User: The target is a DUF3597 domain-containing protein from Sphingomonas: MSNPNSSEDSSFQHDANPRPDAQGQAALLLIESLIHSLIDNGALTKAQAIEAIESASEVKEESASENKESKTVLRRSLALLEQMQISIESKEGRYDTA

The starting antibody Fv, numbered sequentially along each chain, is: VH: QVQLQESGPGLVKPSETLSLTCTVSGFSVFLKSGHWVRQAPGKGLEWLGVIDTEENTNYNTPFTSRLTISVDTSKNQFSLKLSSVTAADTAVYYCARSYFTRLDHWGQGTLVTVSS VL: EIVLTQSPDFQSVTPKEKVTITCRASQSVVTILHWYQQKPDQSPKLLIKHASRLHSGIPSRFSGSGSGTDFTLTINSLEAEDAATYYCQQSRSNPWTFGQGTKLEIK

Predicted structure:
């Protein structure tokens, strides 16, 4: 009845390498699926997708510095963005640029 | 702005341990993986290994028994130790960082000679 | 381990000519292959990332292509400053590996 914070909040457990919560896992899966659909229908190239992910990584680093965000959260976010790029890049035999 | 600099002894005796430190600025070793690459005189580049942001290491196969890569986040440094060196370990040693699977910044390199 | 084989090992070229260097991987690296330039007595410098993307600050006369196992670095109008050794490198799987290098000299 009152356990929404106990199942997915890694800050509660103080893990050195926190896992994504349910909302984060759903968002990452949805975004990756959307990117693949856009690539498959020609609305987005692989190169554009990779550049977008790199830009998000750069913005995250800049905003975390300005907001004095936790280094552990920043590290995990950057790792997840890199993992997504590698996954997108690895699914095809060719790398397209616009 | 991003800089890496190797430091350590340029001469090491056979059977001893080669020890180098990479001091970085413009980024944190907590946020980007650190790599060691070497180049024997007149030869190509050889990847030695990596320490990632979770302090996990992966070493090139010939070096798994002799190589240790470590990190000191408080000093913003990562280090290499290569034990039981021989003349075959004479090389220029580079530290580098990776970003999205590529080595986008490199140190200037330091020559280490293994000689009696 | 993925072996990268470059061709040629050495090439003497005239300024303003087109130069092509190839890199063949023993297994597919998809597009997780990068090119580096190393001038004499200098550290390597990233040129091309992810097979075909030009790294920031690199002149547009450089380009890359390929995926899977066969990759090409092209210099469309060679300049004297391009005399260097060029390496391909894969990071699809550990251990990371480099090609043996291609040395370009200007004649």
């Amino acid at each position: 009845m009152s356990n929404p914070n106990s199942s997915e909040d890694s800050s509660f457990q103080h893990d050195a390498n926190p896992r994504p919560d349910a909302q984060g896992q759903a968002a990452l899966l949805l975004i990756e699926s959307l990117i693949h659909s856009l690539i498959d229908n020609g609305a987005l190239t692989k190169a554009q997708a990779i550049e977008a992910i790199e830009s998000a990584s750069e913005v995250k680093e800049e905003s975390a510095s300005e907001n004095k965000e936790s280094k552990t959260v920043l590290r995990r976010s950057l790792a997840l963005l890199e993992q997504m790029q590698i996954s997108i890049e690895s699914k095809e035999g060719r790398y397209d640029t616009a | 702005q991003v800089q890496l600099q190797e430091s350590g002894p340029g001469l090491v005796k056979p059977s001893e341990t080669l020890s180098l430190t990479c001091t970085v600025s413009g980024f944190s070793v907590f946020l980007k993986s650190g790599h060691w690459v070497r180049q024997a005189p007149g030869k190509g580049l050889e990847w030695l290994g990596v320490i990632d942001t979770e302090e996990n290491t992966n070493y090139n196969t010939p070096f798994t028994s002799r190589l240790t890569i470590s990190v000191d986040t408080s000093k913003n440094q990562f280090s290499l130790k290569l034990s039981s060196v021989t003349a075959a370990d004479t090389a220029v040693y580079y530290c580098a960082r990776s970003y999205f699977t590529r080595l986008d910044h490199w140190g200037q390199g330091t020559l280490v000679t293994v000689s009696s | 381990e993925i072996v990268l084989t470059q061709s040629p090992d050495f090439q003497s070229v005239t300024p303003k000519e087109k130069v092509t260097i190839t890199c063949r991987a023993s297994q597919s690296v998809v597009t997780i292959l990068h090119w580096y330039q190393q001038k004499p007595d200098q550290s390597p410098k990233l040129l091309i990332k992810h097979a075909s993307r030009l790294h920031s600050g690199i002149p547009s006369r450089f380009s890359g292509s390929g995926s899977g196992t066969d990759f090409t670095l092209t210099i469309n109008s060679l300049e004297a400053e391009d005399a260097a050794t060029y390496y391909c490198q894969q990071s699809r799987s550990n251990p990371w590996t480099f090609g043996q290098g291609t040395k370009l000299e200007i004649k």

All structures and binding outcomes here are computed predictions, not measurements.

Is heavy-chain p.Glu54Ile + light-chain p.Lys49Gln expected to enhance or reduce affinity?

Expert: It is expected to reduce it greatly. Heavy-chain Glu54 only grazes target Arg75, as light-chain Lys49 does target Glu54, and the variant has no reliable pose. Each replacement removes a charge near an opposite one, so lost attraction may contribute. The starting design remains the template, the best so far.

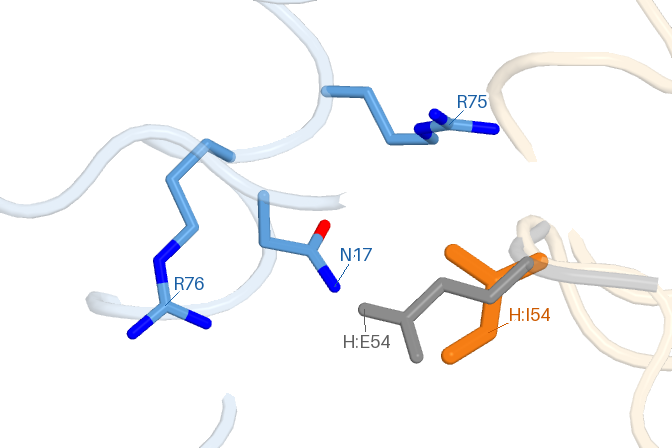
Heavy-chain p.Glu54Ile near target Arg75 and Arg76, with the old side chain gray, the new one orange and target residues blue. These views use one predicted model apiece and draw its polar contacts as dashes; the text follows the consensus of the predictions, so the two can differ.

User: Tag the prediction for heavy-chain p.Arg102Thr + light-chain p.His50Met: better, worse or tie.

Expert: Worse, by far. In the template, heavy-chain Arg102 forms a salt bridge with target Glu54, while light-chain His50 hydrogen-bonds to target Glu89 and rests against target Tyr95. The variant cannot be placed with confidence. Threonine and methionine are probably poorer partners for those acids, though their effects cannot be separated.

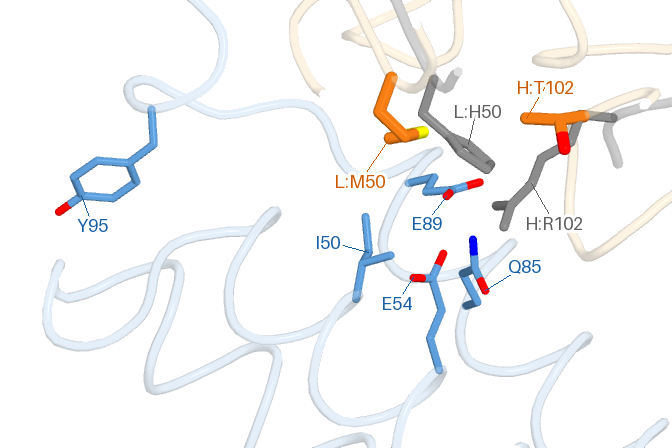
Heavy-chain p.Arg102Thr + light-chain p.His50Met, with target Glu54, Glu89 and Tyr95.

User: Does light-chain p.Thr31Tyr make this a weaker binder in the predictions?

Expert: Yes, it is predicted to be weaker. The threonine hydrogen-bonds to target Glu89. Tyrosine carries its hydroxyl much farther out and may be unable to keep that bond, but there is no dependable pose to check.

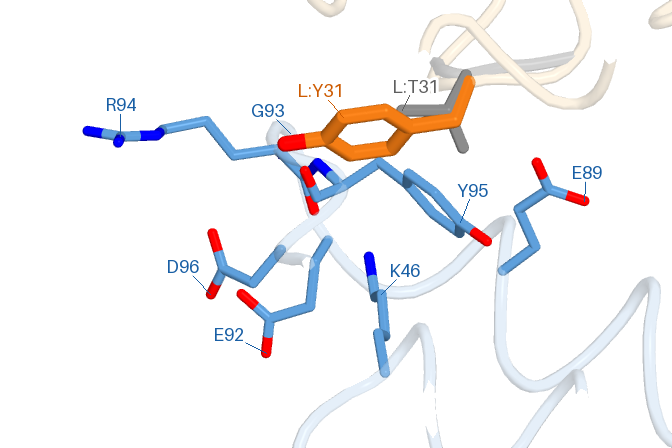
Light-chain p.Thr31Tyr laid onto the template's pose, near target Lys46, Glu89 and Tyr95.

User: Is heavy-chain p.Phe100Met + light-chain p.Arg92Gln expected to raise or lower affinity?

Expert: It is expected to raise it, and this variant becomes the template. Heavy-chain Met100 keeps the ring's packing against target Ile53, Glu54, Leu81, Glu82 and Gln85, adding a backbone hydrogen bond to Glu82. It gives up target Ser57, which heavy-chain Tyr99 now touches, along with target Leu78. Light-chain residue 92 loses its hydrogen bond to target Ser90. Flexible methionine may let the loop settle, but neither replacement is tested alone.

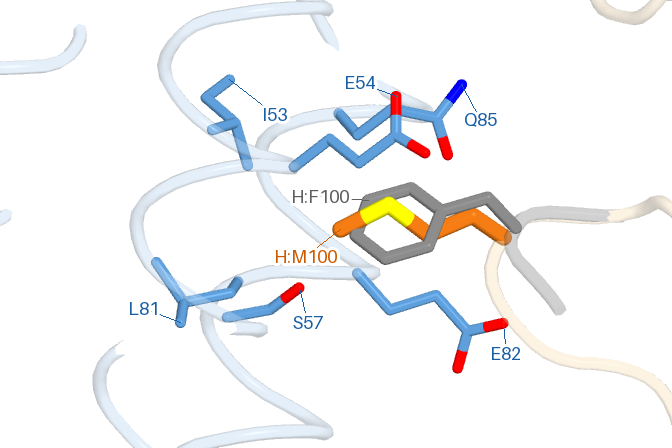
Heavy-chain p.Phe100Met among target Ile53, Glu54, Ser57, Leu81, Glu82 and Gln85.

User: Is light-chain p.Ile32Phe predicted to be better, worse or a tie?

Expert: Better, so it joins the template. Isoleucine lies only against target Glu89, whereas phenylalanine also reaches Ile86 and Ser90 on that helix. The broader ring seems to cover surface that isoleucine leaves open. Next door, light-chain Thr31 trades packing against target Glu89 for a hydrogen bond to target Lys46.

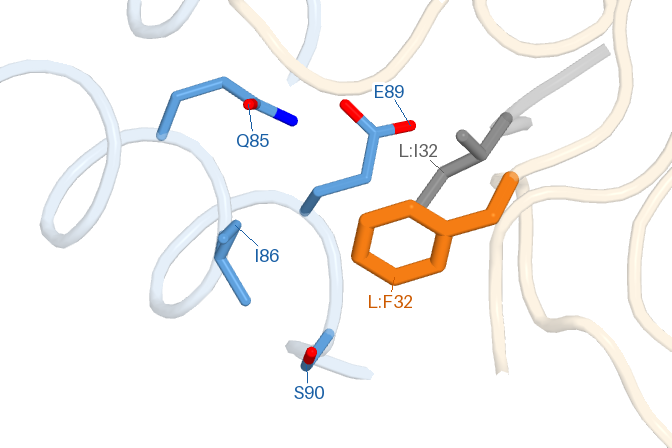
Light-chain p.Ile32Phe beside target Ile86, Glu89 and Ser90.

User: Would heavy-chain p.Tyr99Lys + p.Met100Phe weaken predicted binding?

Expert: Yes, greatly. Heavy-chain Tyr99 sits against target Ser57, Leu78 and Glu82 and hydrogen-bonds to the Leu78 backbone. Lysine exchanges all this for a salt bridge to target Glu58. The restored phenylalanine touches target Ser57 but misses Ile53 and Leu81. The new charge pair apparently cannot repay the lost packing.

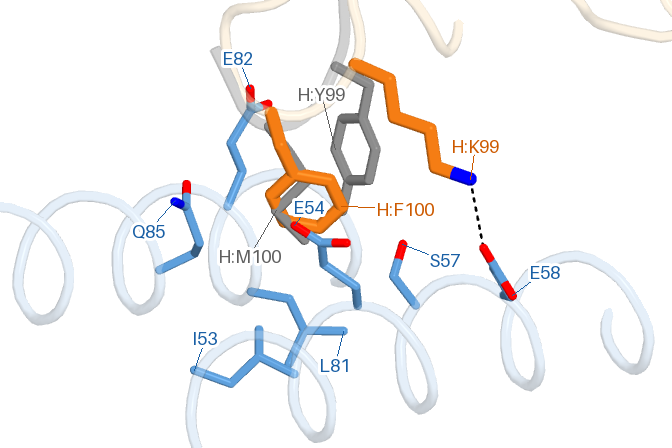
Heavy-chain p.Tyr99Lys + p.Met100Phe, with target Ile53, Ser57, Glu58 and Leu81.

User: Is heavy-chain p.Met100Lys expected to be affinity-enhancing or affinity-reducing?

Expert: Expected to be strongly reducing. Lysine gains a salt bridge to target Glu54 and hydrogen bonds to target Ser57 and Gln85, but loses methionine's contact with target Ile53 and Leu81. Light-chain Thr31 also loses its hydrogen bonds. Despite the surrounding acids, this spot between the target's helices appears to prefer a nonpolar side chain.

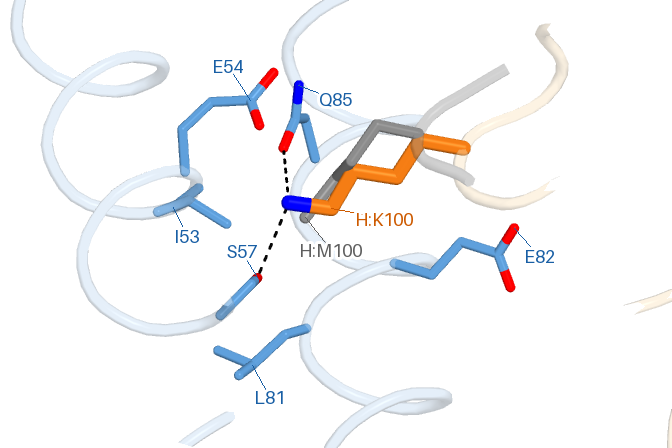
Heavy-chain p.Met100Lys amid target Ile53, Glu54, Ser57, Leu81 and Gln85.

User: Label the computed outcome of light-chain p.His50Tyr as better, worse or tie.

Expert: Much worse. Histidine hydrogen-bonds to target Glu89; tyrosine still touches that residue but bonds to target Gln85 instead. The links from light-chain Thr31 to target Lys46 and from light-chain Arg53 to target Glu54 also disappear, suggesting that the larger ring disturbs its polar neighbors.

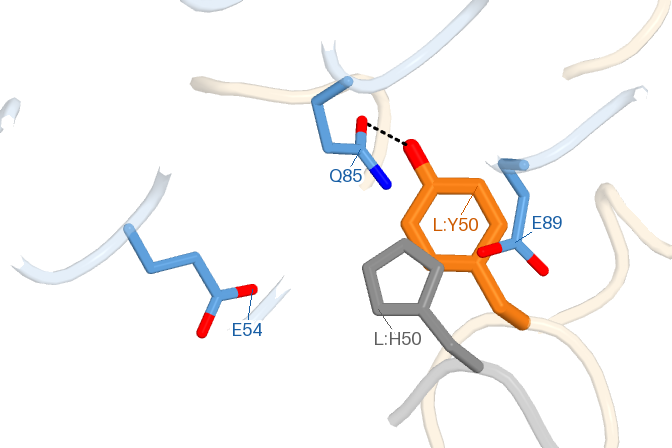
Light-chain p.His50Tyr with target Glu54, Gln85 and Glu89.

User: I wonder whether heavy-chain p.Tyr99Leu + p.Arg102Ser gives a weaker binder.

Expert: Yes, a far weaker one is predicted, with no trustworthy pose. Leucine lacks the hydroxyl with which tyrosine can bond to the backbone of target Leu78, and serine cannot reproduce arginine's salt bridge to target Glu54. Either loss, or both, could be responsible.

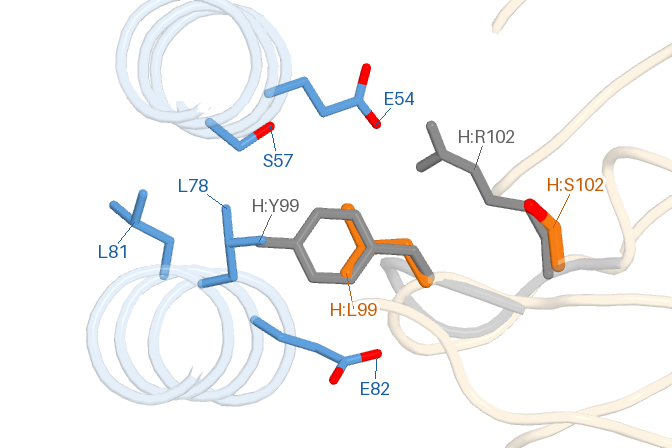
Heavy-chain p.Tyr99Leu + p.Arg102Ser laid onto the template's pose, near target Glu54, Ser57 and Leu78.

User: Is heavy-chain p.Tyr99Lys alone expected to enhance or reduce affinity?

Expert: It is expected to reduce it sharply. Lysine pairs with target Glu54 and Glu58 in place of tyrosine's packing and hydrogen bond, and the pose shifts. Heavy-chain Met100 loses packing against target Leu81 and Glu82, as does heavy-chain Thr101 against target Ile86. The tyrosine seems to help seat this whole loop, CDR-H3.

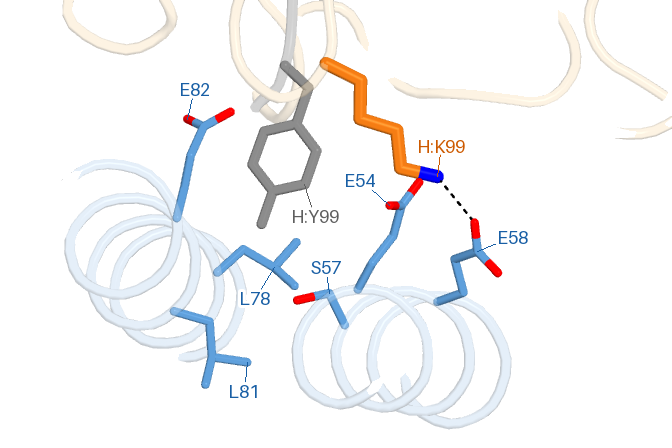
Heavy-chain p.Tyr99Lys with target Glu54, Glu58, Leu78 and Glu82.

User: Tag the prediction for light-chain p.Arg53Leu: better, worse or tie.

Expert: Better, and it is carried into the template. Arginine forms salt bridges with target Glu51 and Glu54, whereas leucine nestles against target Ala47, Ile50 and Glu51. Light-chain His50 now reaches target Ile50 too, although heavy-chain Met100 and light-chain Val30 lose some packing. Covering this nonpolar patch plausibly outweighs salt bridges that must compete with water.

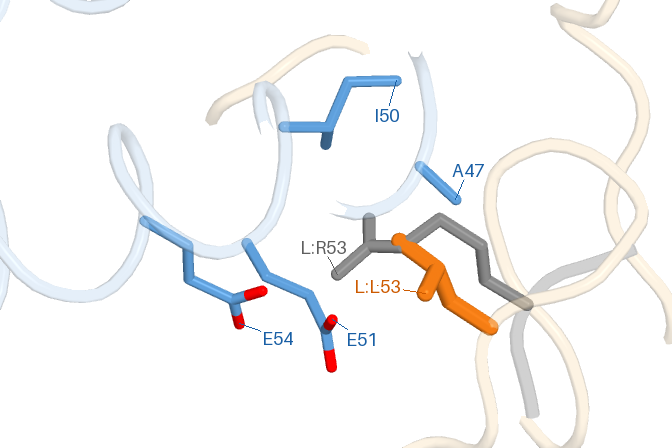
Light-chain p.Arg53Leu beside target Ala47, Ile50, Glu51 and Glu54.

User: Does heavy-chain p.Thr101Ser + light-chain p.Thr31Tyr weaken modelled binding?

Expert: Yes, it does. Serine keeps heavy-chain Thr101's hydrogen bond to target Gln85 but, lacking the methyl group, loses contact with target Ile86. Light-chain Tyr31 leans on target Lys46 instead of bonding to target Glu89. That tyrosine is also unfavorable alone in the starting design, so serine's share is uncertain.

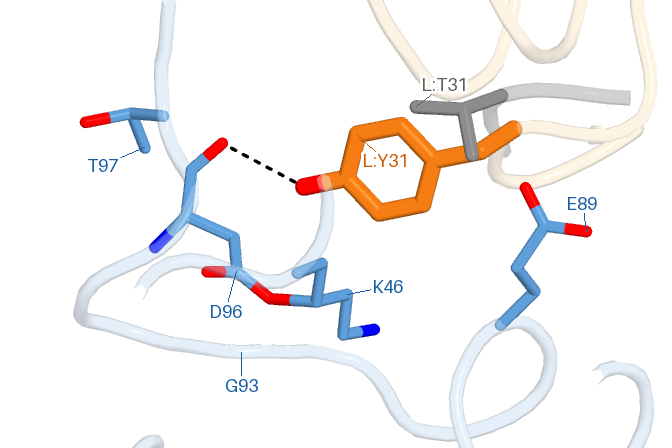
Light-chain p.Thr31Tyr near target Lys46 and Glu89.

User: Is light-chain p.Leu53Ile expected to raise or lower affinity?

Expert: It is expected to do neither, so the template keeps leucine. Both side chains touch target Ala47, Ile50 and Glu51, which suggests that nonpolar bulk of this size matters more than where it branches.

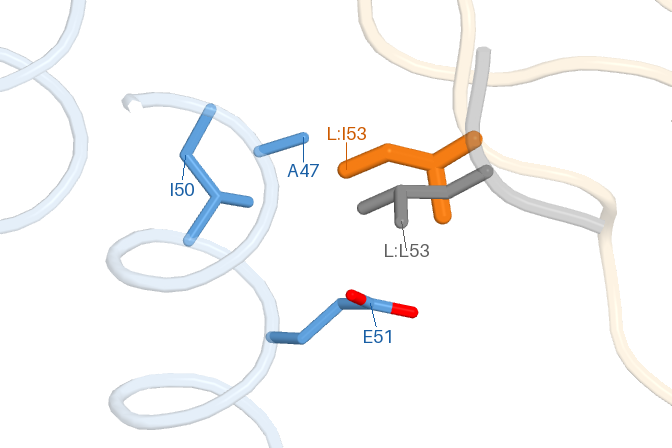
Light-chain p.Leu53Ile with target Ala47, Ile50 and Glu51.

User: Better, worse or tie: what is predicted for heavy-chain p.Tyr99Lys + p.Met100Arg?

Expert: Far worse. The template's tyrosine and methionine cover target residues including Ile53, Ser57 and Leu78, while the variant's placement is too uncertain to assign contacts. Positive charges are probably poor substitutes for that packing, in line with the single lysine replacements.

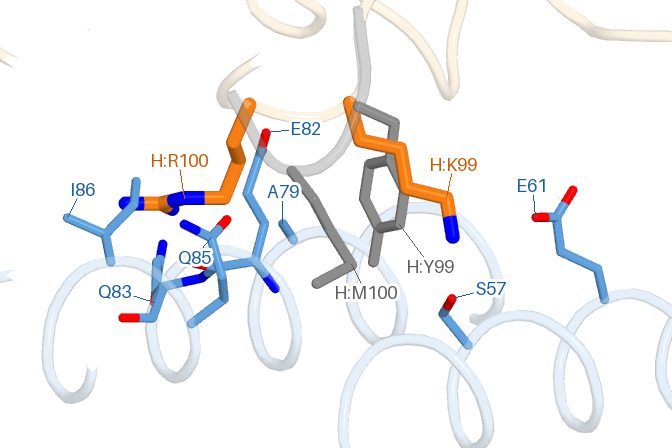
Heavy-chain p.Tyr99Lys + p.Met100Arg laid onto the template's pose, near target Ser57, Glu61, Glu82 and Gln85.

User: On the current template, does heavy-chain p.Tyr99Lys alone make a weaker binder?

Expert: Yes, it is predicted to be weaker, though less drastically than on the previous template. Lysine again swaps tyrosine's contacts for a salt bridge to target Glu58, and heavy-chain Met100 loses its backbone hydrogen bond to target Glu82. The size of the penalty seems to depend on the rest of the interface.

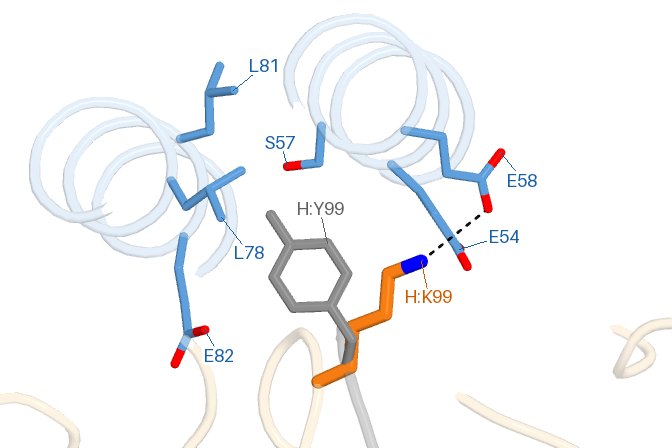
Heavy-chain p.Tyr99Lys among target Ser57, Glu58, Leu78 and Glu82.

User: Is heavy-chain p.Met100Gln expected to enhance or reduce affinity?

Expert: It is expected to reduce it greatly. Methionine rests against target Ile53, Glu54 and Gln85, and no convincing pose emerges with glutamine. Because the two are similar in length, the polar amide is the likely problem.

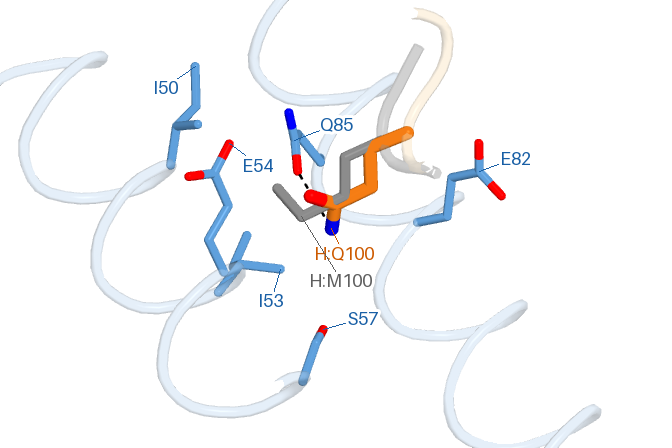
Heavy-chain p.Met100Gln with target Ile53, Glu54, Glu82 and Gln85.

User: Tag light-chain p.Phe32His as better, worse or tie.

Expert: It is predicted to be worse, so phenylalanine stays. Histidine adds hydrogen bonds to target Glu89 and Ser90 but gives up packing against target Ile86 and Ser90, and heavy-chain Thr101 loses its bond to target Gln85. Nonpolar coverage appears to be worth more here than the new bonds.

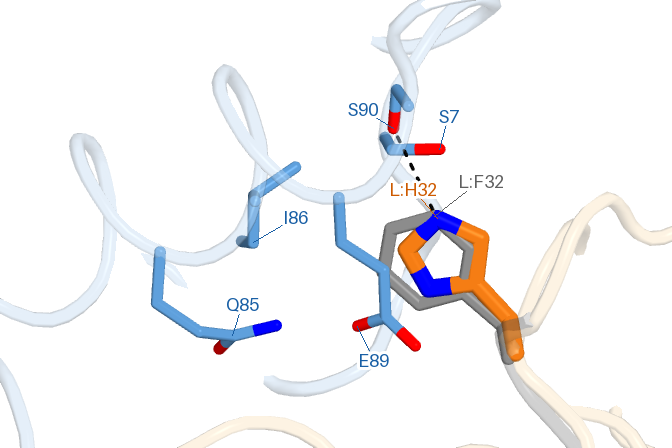
Light-chain p.Phe32His, with the template laid onto the variant's pose, near target Ile86, Glu89 and Ser90.

User: Which design is best overall?

Expert: The one with heavy-chain p.Phe100Met and light-chain p.Ile32Phe + p.Arg53Leu + p.Arg92Gln. It is predicted to bind far better than the start, with a confidently modelled interface.

Its sequence is: VH: QVQLQESGPGLVKPSETLSLTCTVSGFSVFLKSGHWVRQAPGKGLEWLGVIDTEENTNYNTPFTSRLTISVDTSKNQFSLKLSSVTAADTAVYYCARSYMTRLDHWGQGTLVTVSS VL: EIVLTQSPDFQSVTPKEKVTITCRASQSVVTFLHWYQQKPDQSPKLLIKHASLLHSGIPSRFSGSGSGTDFTLTINSLEAEDAATYYCQQSQSNPWTFGQGTKLEIK

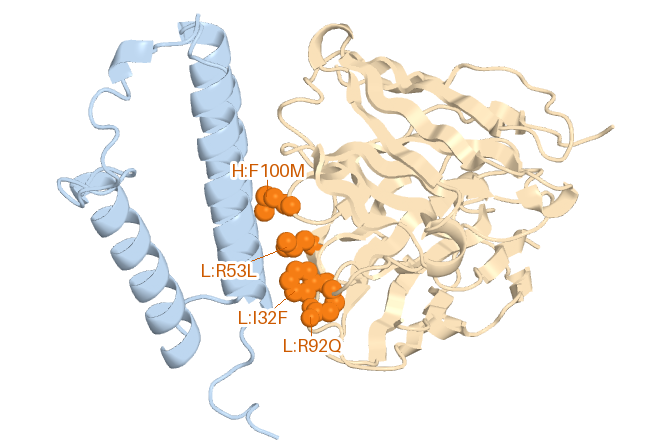
The whole final complex, with the target pale blue, the binder pale orange and side chains that differ from the start as orange spheres.

User: What does this target want from a binder?

Expert: The predictions favor nonpolar packing along its helices, despite their many glutamates. On the heavy chain, that means Tyr99 against target Leu78 and Met100 against target Ile53, though methionine's gain is seen only alongside light-chain Gln92. On the light chain, it means phenylalanine at 32 over target Ile86, and leucine or isoleucine at 53 over target Ala47 and Ile50.

They also favor keeping compact hydrogen-bonding partners for target Glu89, namely light-chain Thr31 and His50. Heavy-chain Arg102 and light-chain Lys49 offer positive charges to target Glu54, and heavy-chain Thr101 bonds to target Gln85, but the evidence for keeping these comes from paired replacements. Heavy-chain Phe30, Leu31 and Thr53 around target Arg75, and heavy-chain Lys32 at target Glu61, complete the interface and remain untested.

The predictions disfavor lysine at heavy-chain 99, positive or polar side chains at heavy-chain 100, tyrosine at light-chain 31 or 50, and histidine at light-chain 32. At heavy-chain 99 and 100 and light-chain 32, they consistently prefer close packing to a new salt bridge or hydrogen bond that displaces it.